Target, DUF3885 domain-containing protein from Actinomycetes (possibly one domain of it): MTEDEVLALSALWRTRWGGSPVANELPARHADRWVRFHSLPESKRYAETEEEYGVVLGRHRCVLAELGARQGLYVIAGYFADARVGASPDPRVHPGAVPWLTIEPSERSYFEIPLTLWVARASFDGHALDPLLRRVADDDLGNVIIAPPDLKWLYHPYDGGADVIAPTVQERDALRRRHADWLSAHPSGL

Starting binder, a nanobody of 121 residues: QVQLQESGGGLEQPGGSLRLSCATSGVPLRDLRVGWYRQAPGKQRELVATFLGRRLTYYADFVEGRFTISRDNAKNTVYLQMNGLRPEDTAVYYCHAKPPGPLEPEPTPYWGQGTQVTVSS

This is the structural model for those sequences.
Amino acid sequence: MTEDEVLALSALWRTRWGGSPVANELPARHADRWVRFHSLPESKRYAETEEEYGVVLGRHRCVLAELGARQGLYVIAGYFADARVGASPDPRVHPGAVPWLTIEPSERSYFEIPLTLWVARASFDGHALDPLLRRVADDDLGNVIIAPPDLKWLYHPYDGGADVIAPTVQERDALRRRHADWLSAHPSGL
Amino acid sequence: QVQLQESGGGLEQPGGSLRLSCATSGVPLRDLRVGWYRQAPGKQRELVATFLGRRLTYYADFVEGRFTISRDNAKNTVYLQMNGLRPEDTAVYYCHAKPPGPLEPEPTPYWGQGTQVTVSS
């Protein structure tokens, strides 16, 4: 991505979503179009076998496909520049990523030091996102947001599942019905 | 409710070592984001070391390689190994934890009561 493309992303994000792109804040801000899916049966948080990783990655790919993920996706991820390890993207996992912006922590943030978001363009092509999604499932990569070129929906995978902000309430409801067996037993949907 | 209990503080000489422990309960430690803060008299509380994820760690610049954070998930205990102690390390050390994942947009942190570390000058 070029510097001009990064500026264009910032302008589009401001127009479409507003606020800082802190992924864990999206469900509350967009609750009317939000649904959360869990990654494993019985809401198991971490995969322990390759079969379980297959389920985790398969659920992510399934929902992304149903959202209409295609070419030119934005793939955003958070890195801790001040950390000893994982301060910047691994090119095998997040190829072509460039710095986008830095978020300062508050007392209520899930992170304790400044978080730098990096962004790349990627195609949704079979298993192409699997290396990144596996790092997310292992809690080795956070604040991940996957979005189409027009930013009309947001997909936030995390180590227990994914948050979806669908394009409309109707599309959110359809996803929820289609994957009712992936929903939380928690009354609020968490 | 997450509960945190620090121990292992005390009086040491410069160059000495201490190991701080934080016993956690209420939520399995593997599901918490945990770290250590300290507060010296008349100063603001400051981050010493923290886990940023399952394997990622951060240390403040003043640590200068002297401290190591670790965890034993089976014992639900977080540790801070403190070597090469200096008088400037004198402070109350607090264990800090946040609940896992995005359960809330603004998670409420949990704090222990603190353990005093004093390094003689």

Binder residues are numbered sequentially along the chain shown, not by an antibody scheme. The target site combined several kinds of surface. Asp138, Asp139 and Asp140 formed an acidic stretch, with Asp159 also at the site. Arg45 and Tyr46 lay in one loop, Phe80, Asp82, Ala83 and Val85 in another, and a further loop ran from Glu107 to Ile113. Asn24, Glu25, Ala28 and Tyr158 completed much of the rest.

In the starting design, CDR2 placed Leu52 on the target's Phe80 and Ile113, while Arg54 and Arg55 paired with Asp138 and Asp140. Arg33 in CDR1 paired with Asp139. In CDR3, Lys98 paired with Glu112 and Glu106 with Arg108, and several backbone hydrogen bonds reached Tyr110.

Every structure and every verdict on binding below is a prediction, resting on a modelled estimate of the interface and not on measurement. Each trial was compared with the running best, which changed only when a trial was predicted to improve on it. Some contacts also shifted between models away from the mutated residue.

Trial 1 combined leucine 52 to glutamate with glycine 53 to aspartate, both in CDR2. The pair was predicted to be neutral, and the running best stood. Leu52 had packed on Phe80 and Ile113; Glu52 kept both contacts, added Phe111 and Glu112, and its side chain hydrogen-bonded to the backbone of Glu112 and Ile113. Asp53, however, sat near the target's Asp140, and that like charge may have offset the gain.

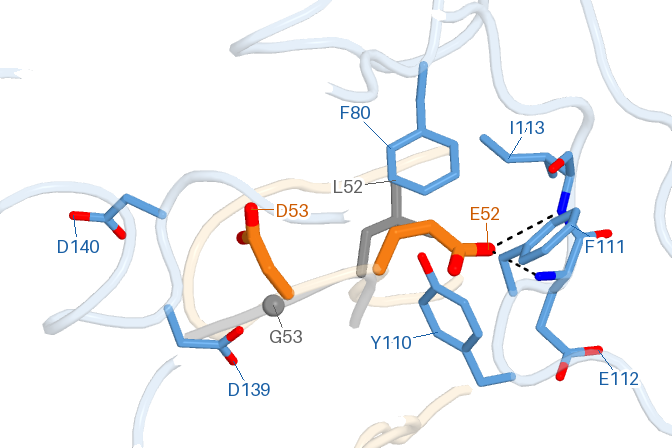
Leucine 52 to glutamate and glycine 53 to aspartate (old side chains gray, new ones orange), with target residues including Phe80, Ile113 and Asp140 in blue. Throughout, dashed lines are the polar contacts of just the one model drawn; the text counts only contacts that most of the models share.

Trial 2 tested arginine 30 to aspartate in CDR1. This mutation was predicted to be beneficial and became part of the running best. Both side chains made only slight contact with the target's Tyr46, so direct contacts do not account for the gain. One possible reason is charge: the mutation removed a positive side chain from the neighborhood of the target's Arg45.

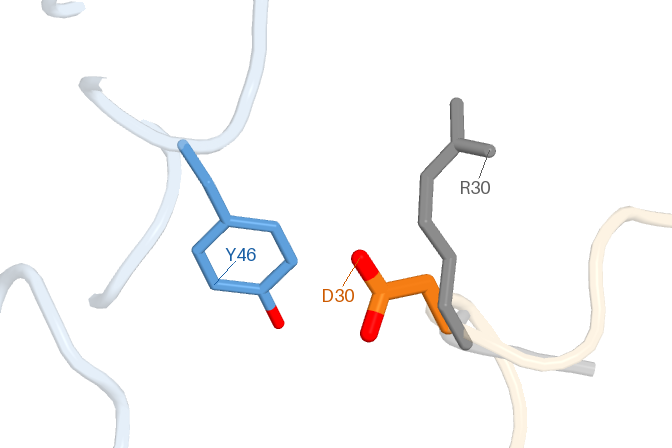
Arginine 30 to aspartate, beside the target's Tyr46.

Trial 3 tested tyrosine 58 to serine in CDR2. The predicted effect was neutral, so Tyr58 was retained. Its ring had packed on the target's Asp82 and Ile113, whereas Ser58 only grazed those residues and Ala83. Losing this packing apparently cost little, perhaps because Lys98 gained packing on Glu112 and Tyr37 a hydrogen bond to it.

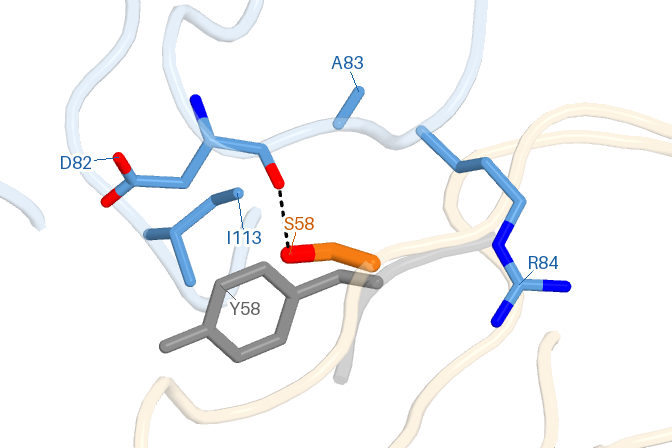
Tyrosine 58 to serine, near the target's Asp82, Ala83 and Ile113.

Trial 4 paired arginine 54 to tyrosine with threonine 57 to leucine, again in CDR2. Together they were predicted to be deleterious, and neither was kept. Tyr54 still packed on Asp139 and kept backbone hydrogen bonding there, but lost Arg54's packing on Tyr46. Leu57 gained a backbone hydrogen bond with Arg84. Loss of a positive charge beside the acidic stretch may have contributed, although the trial cannot separate the two mutations.

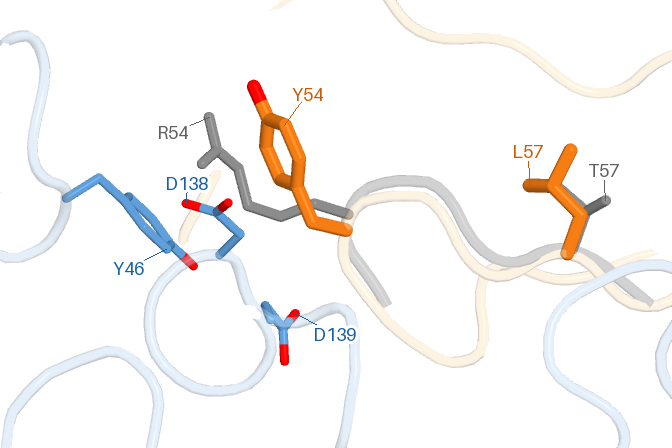
Arginine 54 to tyrosine and threonine 57 to leucine, with the target's Tyr46, Asp138 and Asp139.

Trial 5 combined threonine 50 to proline with phenylalanine 51 to tyrosine. The prediction was strongly deleterious, and the running best was unchanged. Both original residues had touched Glu112 only lightly. Pro50 packed on Ile113 and Tyr51 hydrogen-bonded to Asp139, so the new local contacts do not explain the large loss. Proline restricts the backbone, which may have disturbed CDR2, but the effect of each mutation remains unresolved.

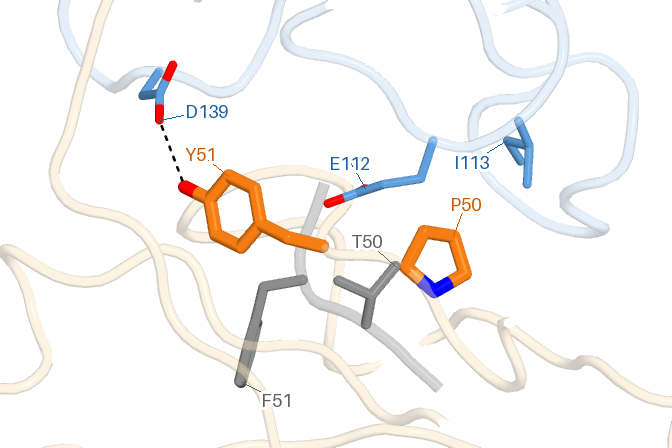
Threonine 50 to proline and phenylalanine 51 to tyrosine, with the target's Glu112, Ile113 and Asp139.

Trial 6 joined two CDR3 mutations, glycine 101 to arginine and proline 109 to alanine. The combination was predicted to be neutral and was not carried forward. Gly101 had offered a backbone hydrogen bond to Tyr110. Arg101 instead packed on Tyr158 and hydrogen-bonded to His156, but it also brought a positive charge close to the target's Arg36, a plausible counterweight. Ala109 lost the slight contact that Pro109 had made with Glu107.

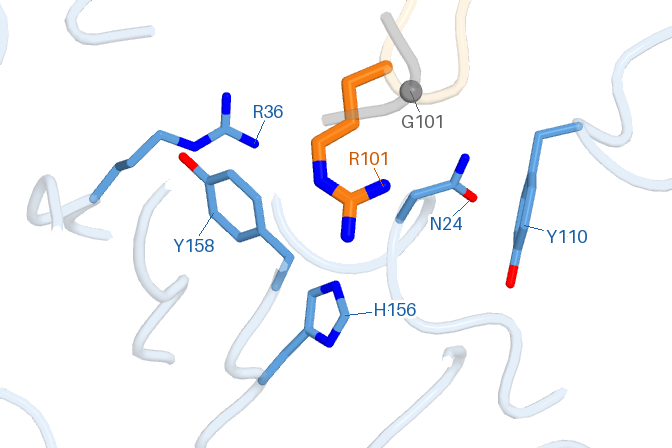
Glycine 101 to arginine, near the target's Arg36, Tyr110, His156 and Tyr158.

Trial 7 tested proline 100 to lysine in CDR3. It was predicted to be beneficial, and Lys100 joined Asp30 in the running best. Pro100 had packed on the target's Arg45; Lys100 hydrogen-bonded to Tyr46 and formed a salt bridge with Asp139. Arg33 gave up its own salt bridge with Asp139 in this model, while Asp31 gained one with Arg45. A positive side chain probably suited this acidic part of the site better than proline did.

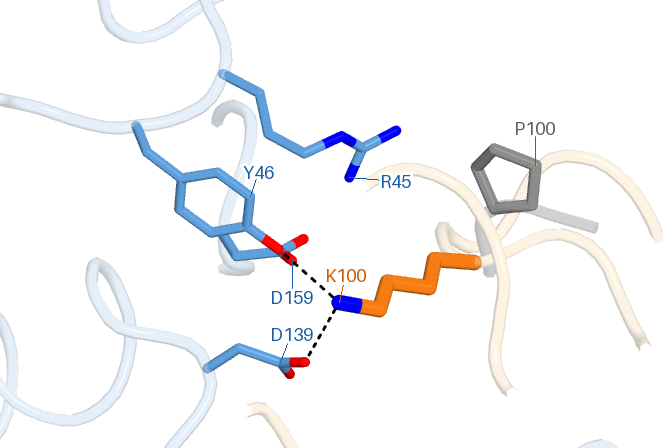
Proline 100 to lysine, with the target's Arg45, Tyr46, Asp139 and Asp159.

Trial 8 combined arginine 33 to leucine in CDR1 with arginine 55 to serine in CDR2. Predicted binding was essentially unchanged, a neutral result that left both arginines in place. Arg33 had made only light contact with Tyr110 and Glu112 in this running-best model, and Leu33 still grazed Tyr110. Ser55 replaced the salt bridge to Asp140 with a hydrogen bond. That remaining polar contact may have limited the cost of losing the charge.

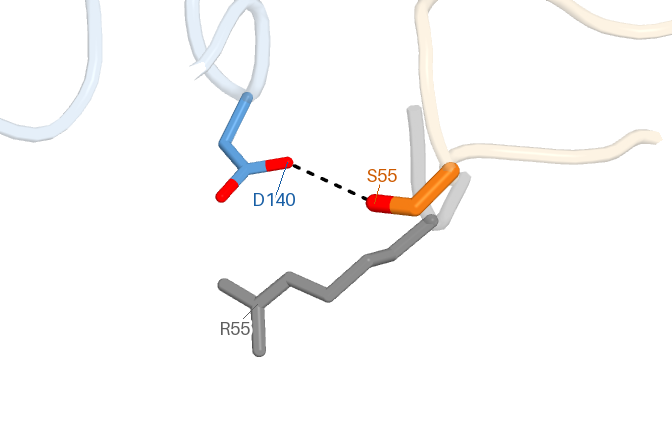
Arginine 55 to serine, beside the target's Asp140.

Trial 9 tested arginine 55 to asparagine alone. It too was predicted to be neutral, and Arg55 stayed. The salt bridge with Asp140 again gave way to a hydrogen bond. Asparagine is uncharged but polar, so a full positive charge seemed unnecessary here.

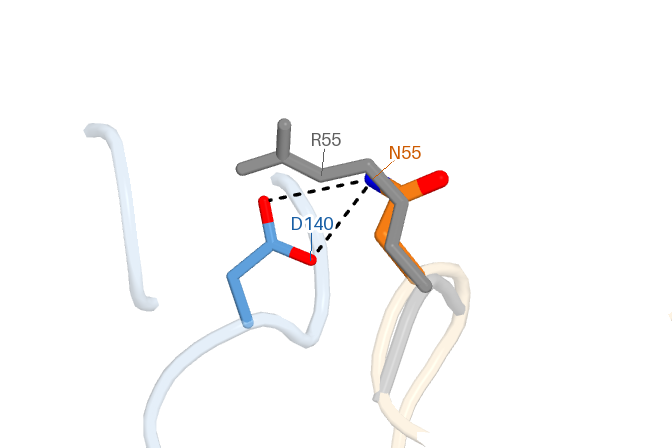
Arginine 55 to asparagine, beside the target's Asp140.

Trial 10 returned to position 58 with tyrosine 58 to phenylalanine. The mutation was predicted to be neutral and was set aside. Phe58 packed on Asp82 and Ile113 just as Tyr58 had. Removing the hydroxyl left those contacts intact, which suggests that it contributed little.

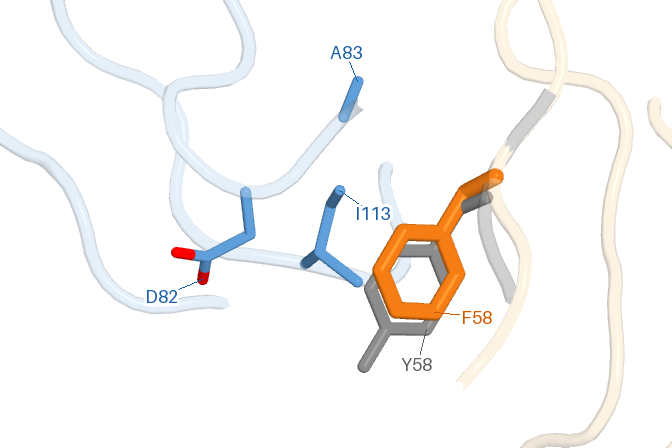
Tyrosine 58 to phenylalanine, with the target's Asp82, Ala83 and Ile113.

Trial 11 tested aspartate 30 to glutamate in CDR1. No meaningful change was predicted; the mutation was neutral, and Asp30 remained. Asp30 had packed on Tyr46, while Glu30 touched it only lightly. Both side chains are negatively charged, which may be why the exchange mattered little.

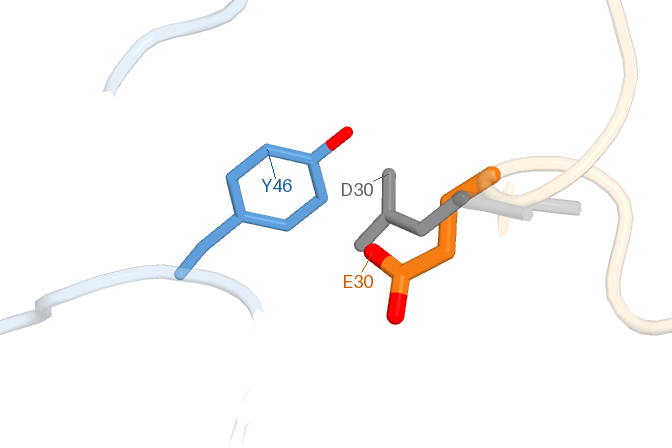
Aspartate 30 to glutamate, beside the target's Tyr46.

Trial 12 combined glycine 53 to leucine in CDR2 with glycine 101 to leucine in CDR3. The pair was predicted to be beneficial, and both leucines entered the running best. Gly53 had barely met Asp139, whereas Leu53 packed on Asp140 and Leu141. Gly101 had lacked a steady contact, whereas Leu101 packed on Tyr158. Added nonpolar surface at both places may explain the gain, but its division between them is unknown.

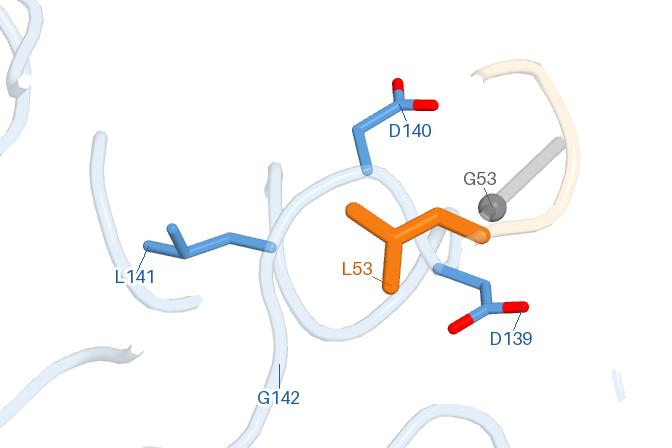
Glycine 53 to leucine, with the target's Asp139, Asp140, Leu141 and Gly142.

Trial 13 tested aspartate 31 to glutamate in CDR1. The result was predicted to be neutral, and Asp31 was kept. Its salt bridge with the target's Arg45 was reduced to a slight contact by Glu31. The negative charge was preserved near Arg45, which may have softened that loss.

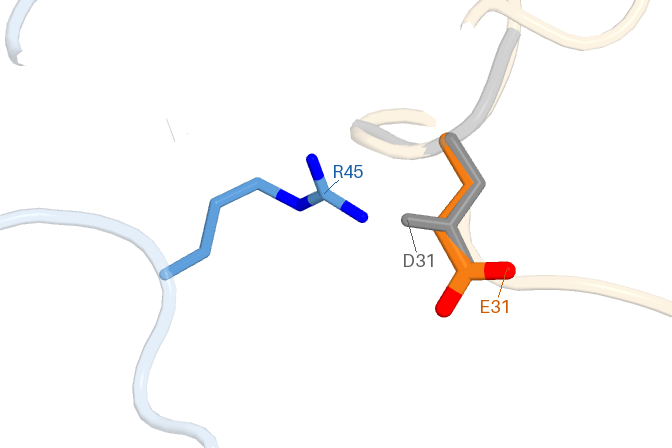
Aspartate 31 to glutamate, beside the target's Arg45.

Trial 14 tested leucine 56 to serine in CDR2. This was another mutation predicted to be neutral, and it was not adopted. Leu56 had packed on Ala83 and Val85; the side chain of Ser56 instead hydrogen-bonded to the backbone of Val85. The polar contact may have compensated for the lost nonpolar packing.

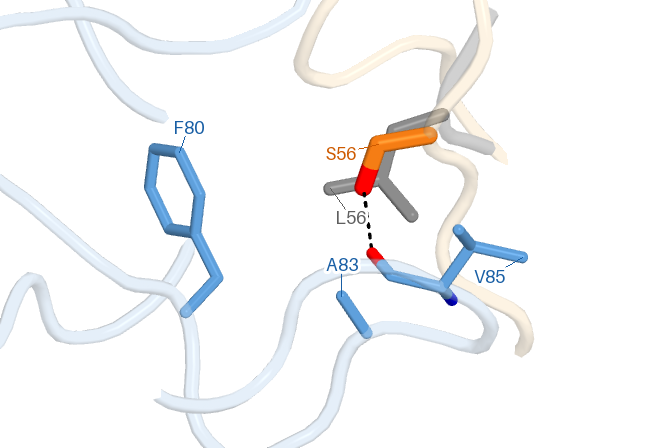
Leucine 56 to serine, with the target's Phe80, Ala83 and Val85.

Trial 15 tested lysine 100 to histidine in CDR3. The exchange was predicted to be neutral, leaving Lys100 in the running best. Lys100 had formed salt bridges with Asp139 and Asp159 and a hydrogen bond to Tyr46. His100 kept a hydrogen bond to Asp159, and the backbone hydrogen bond to Asn24 persisted. Histidine's polar ring may have preserved enough of the interaction with the acidic surface.

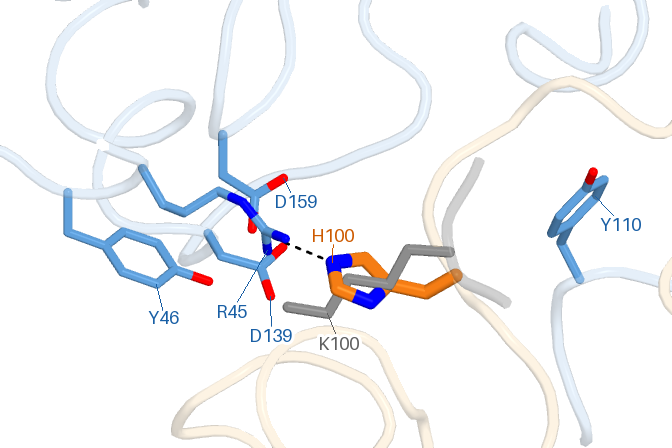
Lysine 100 to histidine, with the target's Arg45, Tyr46, Tyr110, Asp139 and Asp159.

Trial 16 tested arginine 33 to tyrosine in CDR1. It was predicted to be neutral, so Arg33 was retained. The salt bridge with Asp139 became a hydrogen bond, and Tyr33 also packed on Tyr110. Aromatic contact may have made up for the lost charge.

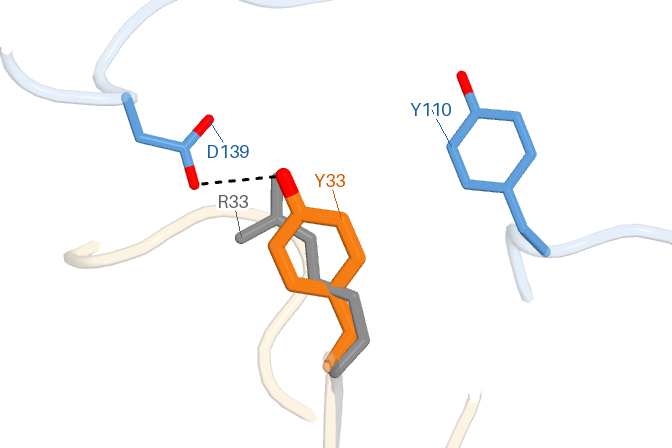
Arginine 33 to tyrosine, with the target's Tyr110 and Asp139.

Trial 17 tested leucine 52 to phenylalanine in CDR2. The mutation was predicted to be deleterious, and Leu52 stayed. Phe52 kept packing on Phe80 and Ile113 and added Val85 and Glu112, so its own contacts do not show the problem. Elsewhere, Leu103 lost packing on Leu190 and Glu104 lost its backbone hydrogen bond to Tyr110. The larger ring may have fitted this position less well.

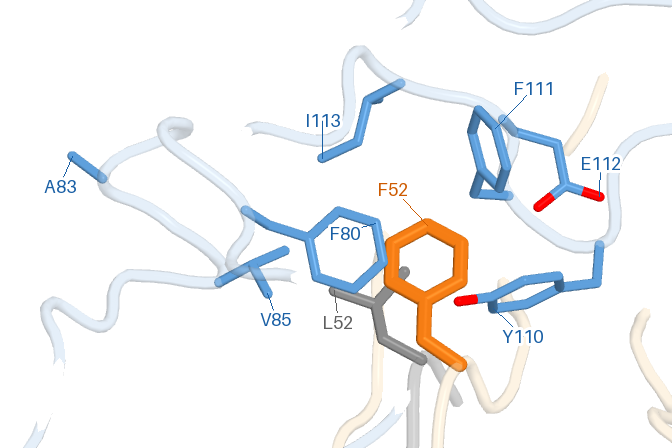
Leucine 52 to phenylalanine, with target residues including Phe80, Val85, Glu112 and Ile113.

The overall best design was the one produced in trial 12. It carried aspartate 30, leucine 53, lysine 100 and leucine 101, and was predicted to be far better than the starting design.

Final design: QVQLQESGGGLEQPGGSLRLSCATSGVPLDDLRVGWYRQAPGKQRELVATFLLRRLTYYADFVEGRFTISRDNAKNTVYLQMNGLRPEDTAVYYCHAKPKLPLEPEPTPYWGQGTQVTVSS

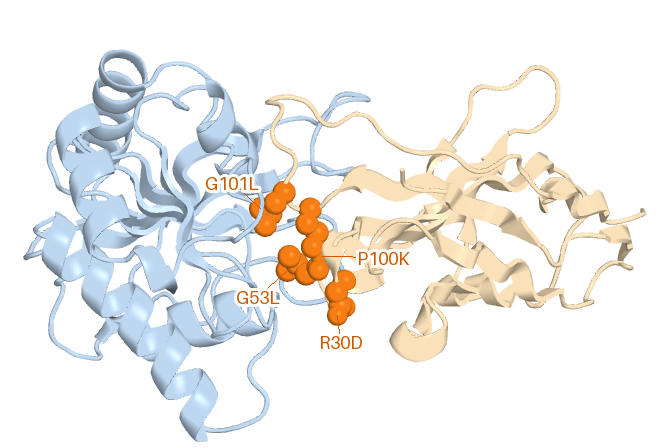
The whole final complex, with the target in pale blue, the binder in pale orange and the side chains that differ from the start as orange spheres.

For this target, the predictions favored a binder that matched charge to each part of the site and filled open space with modest nonpolar side chains. Facing the acidic stretch, position 100 favored lysine over proline, with histidine a tolerated alternative. Arg54 was best left alone, though the evidence against tyrosine came from a paired trial. Positions 33 and 55 were more permissive: Arg55 could become a small polar residue, and Arg33 could become tyrosine or, in a paired trial, leucine.

Near Arg45 and Tyr46, position 30 favored a negative side chain over arginine, and either acid served at positions 30 and 31. Leucine was favored at positions 53 and 101, although those gains were never separated. Leu52 was preferable to the bulkier phenylalanine, while positions 56 and 58 tolerated smaller or less polar replacements, respectively serine at 56 and serine or phenylalanine at 58.

The clearest combination to avoid was proline 50 with tyrosine 51. Like charges also deserved caution: aspartate 53 near Asp140 and arginine 101 near Arg36 each appeared in pairs that brought no predicted gain.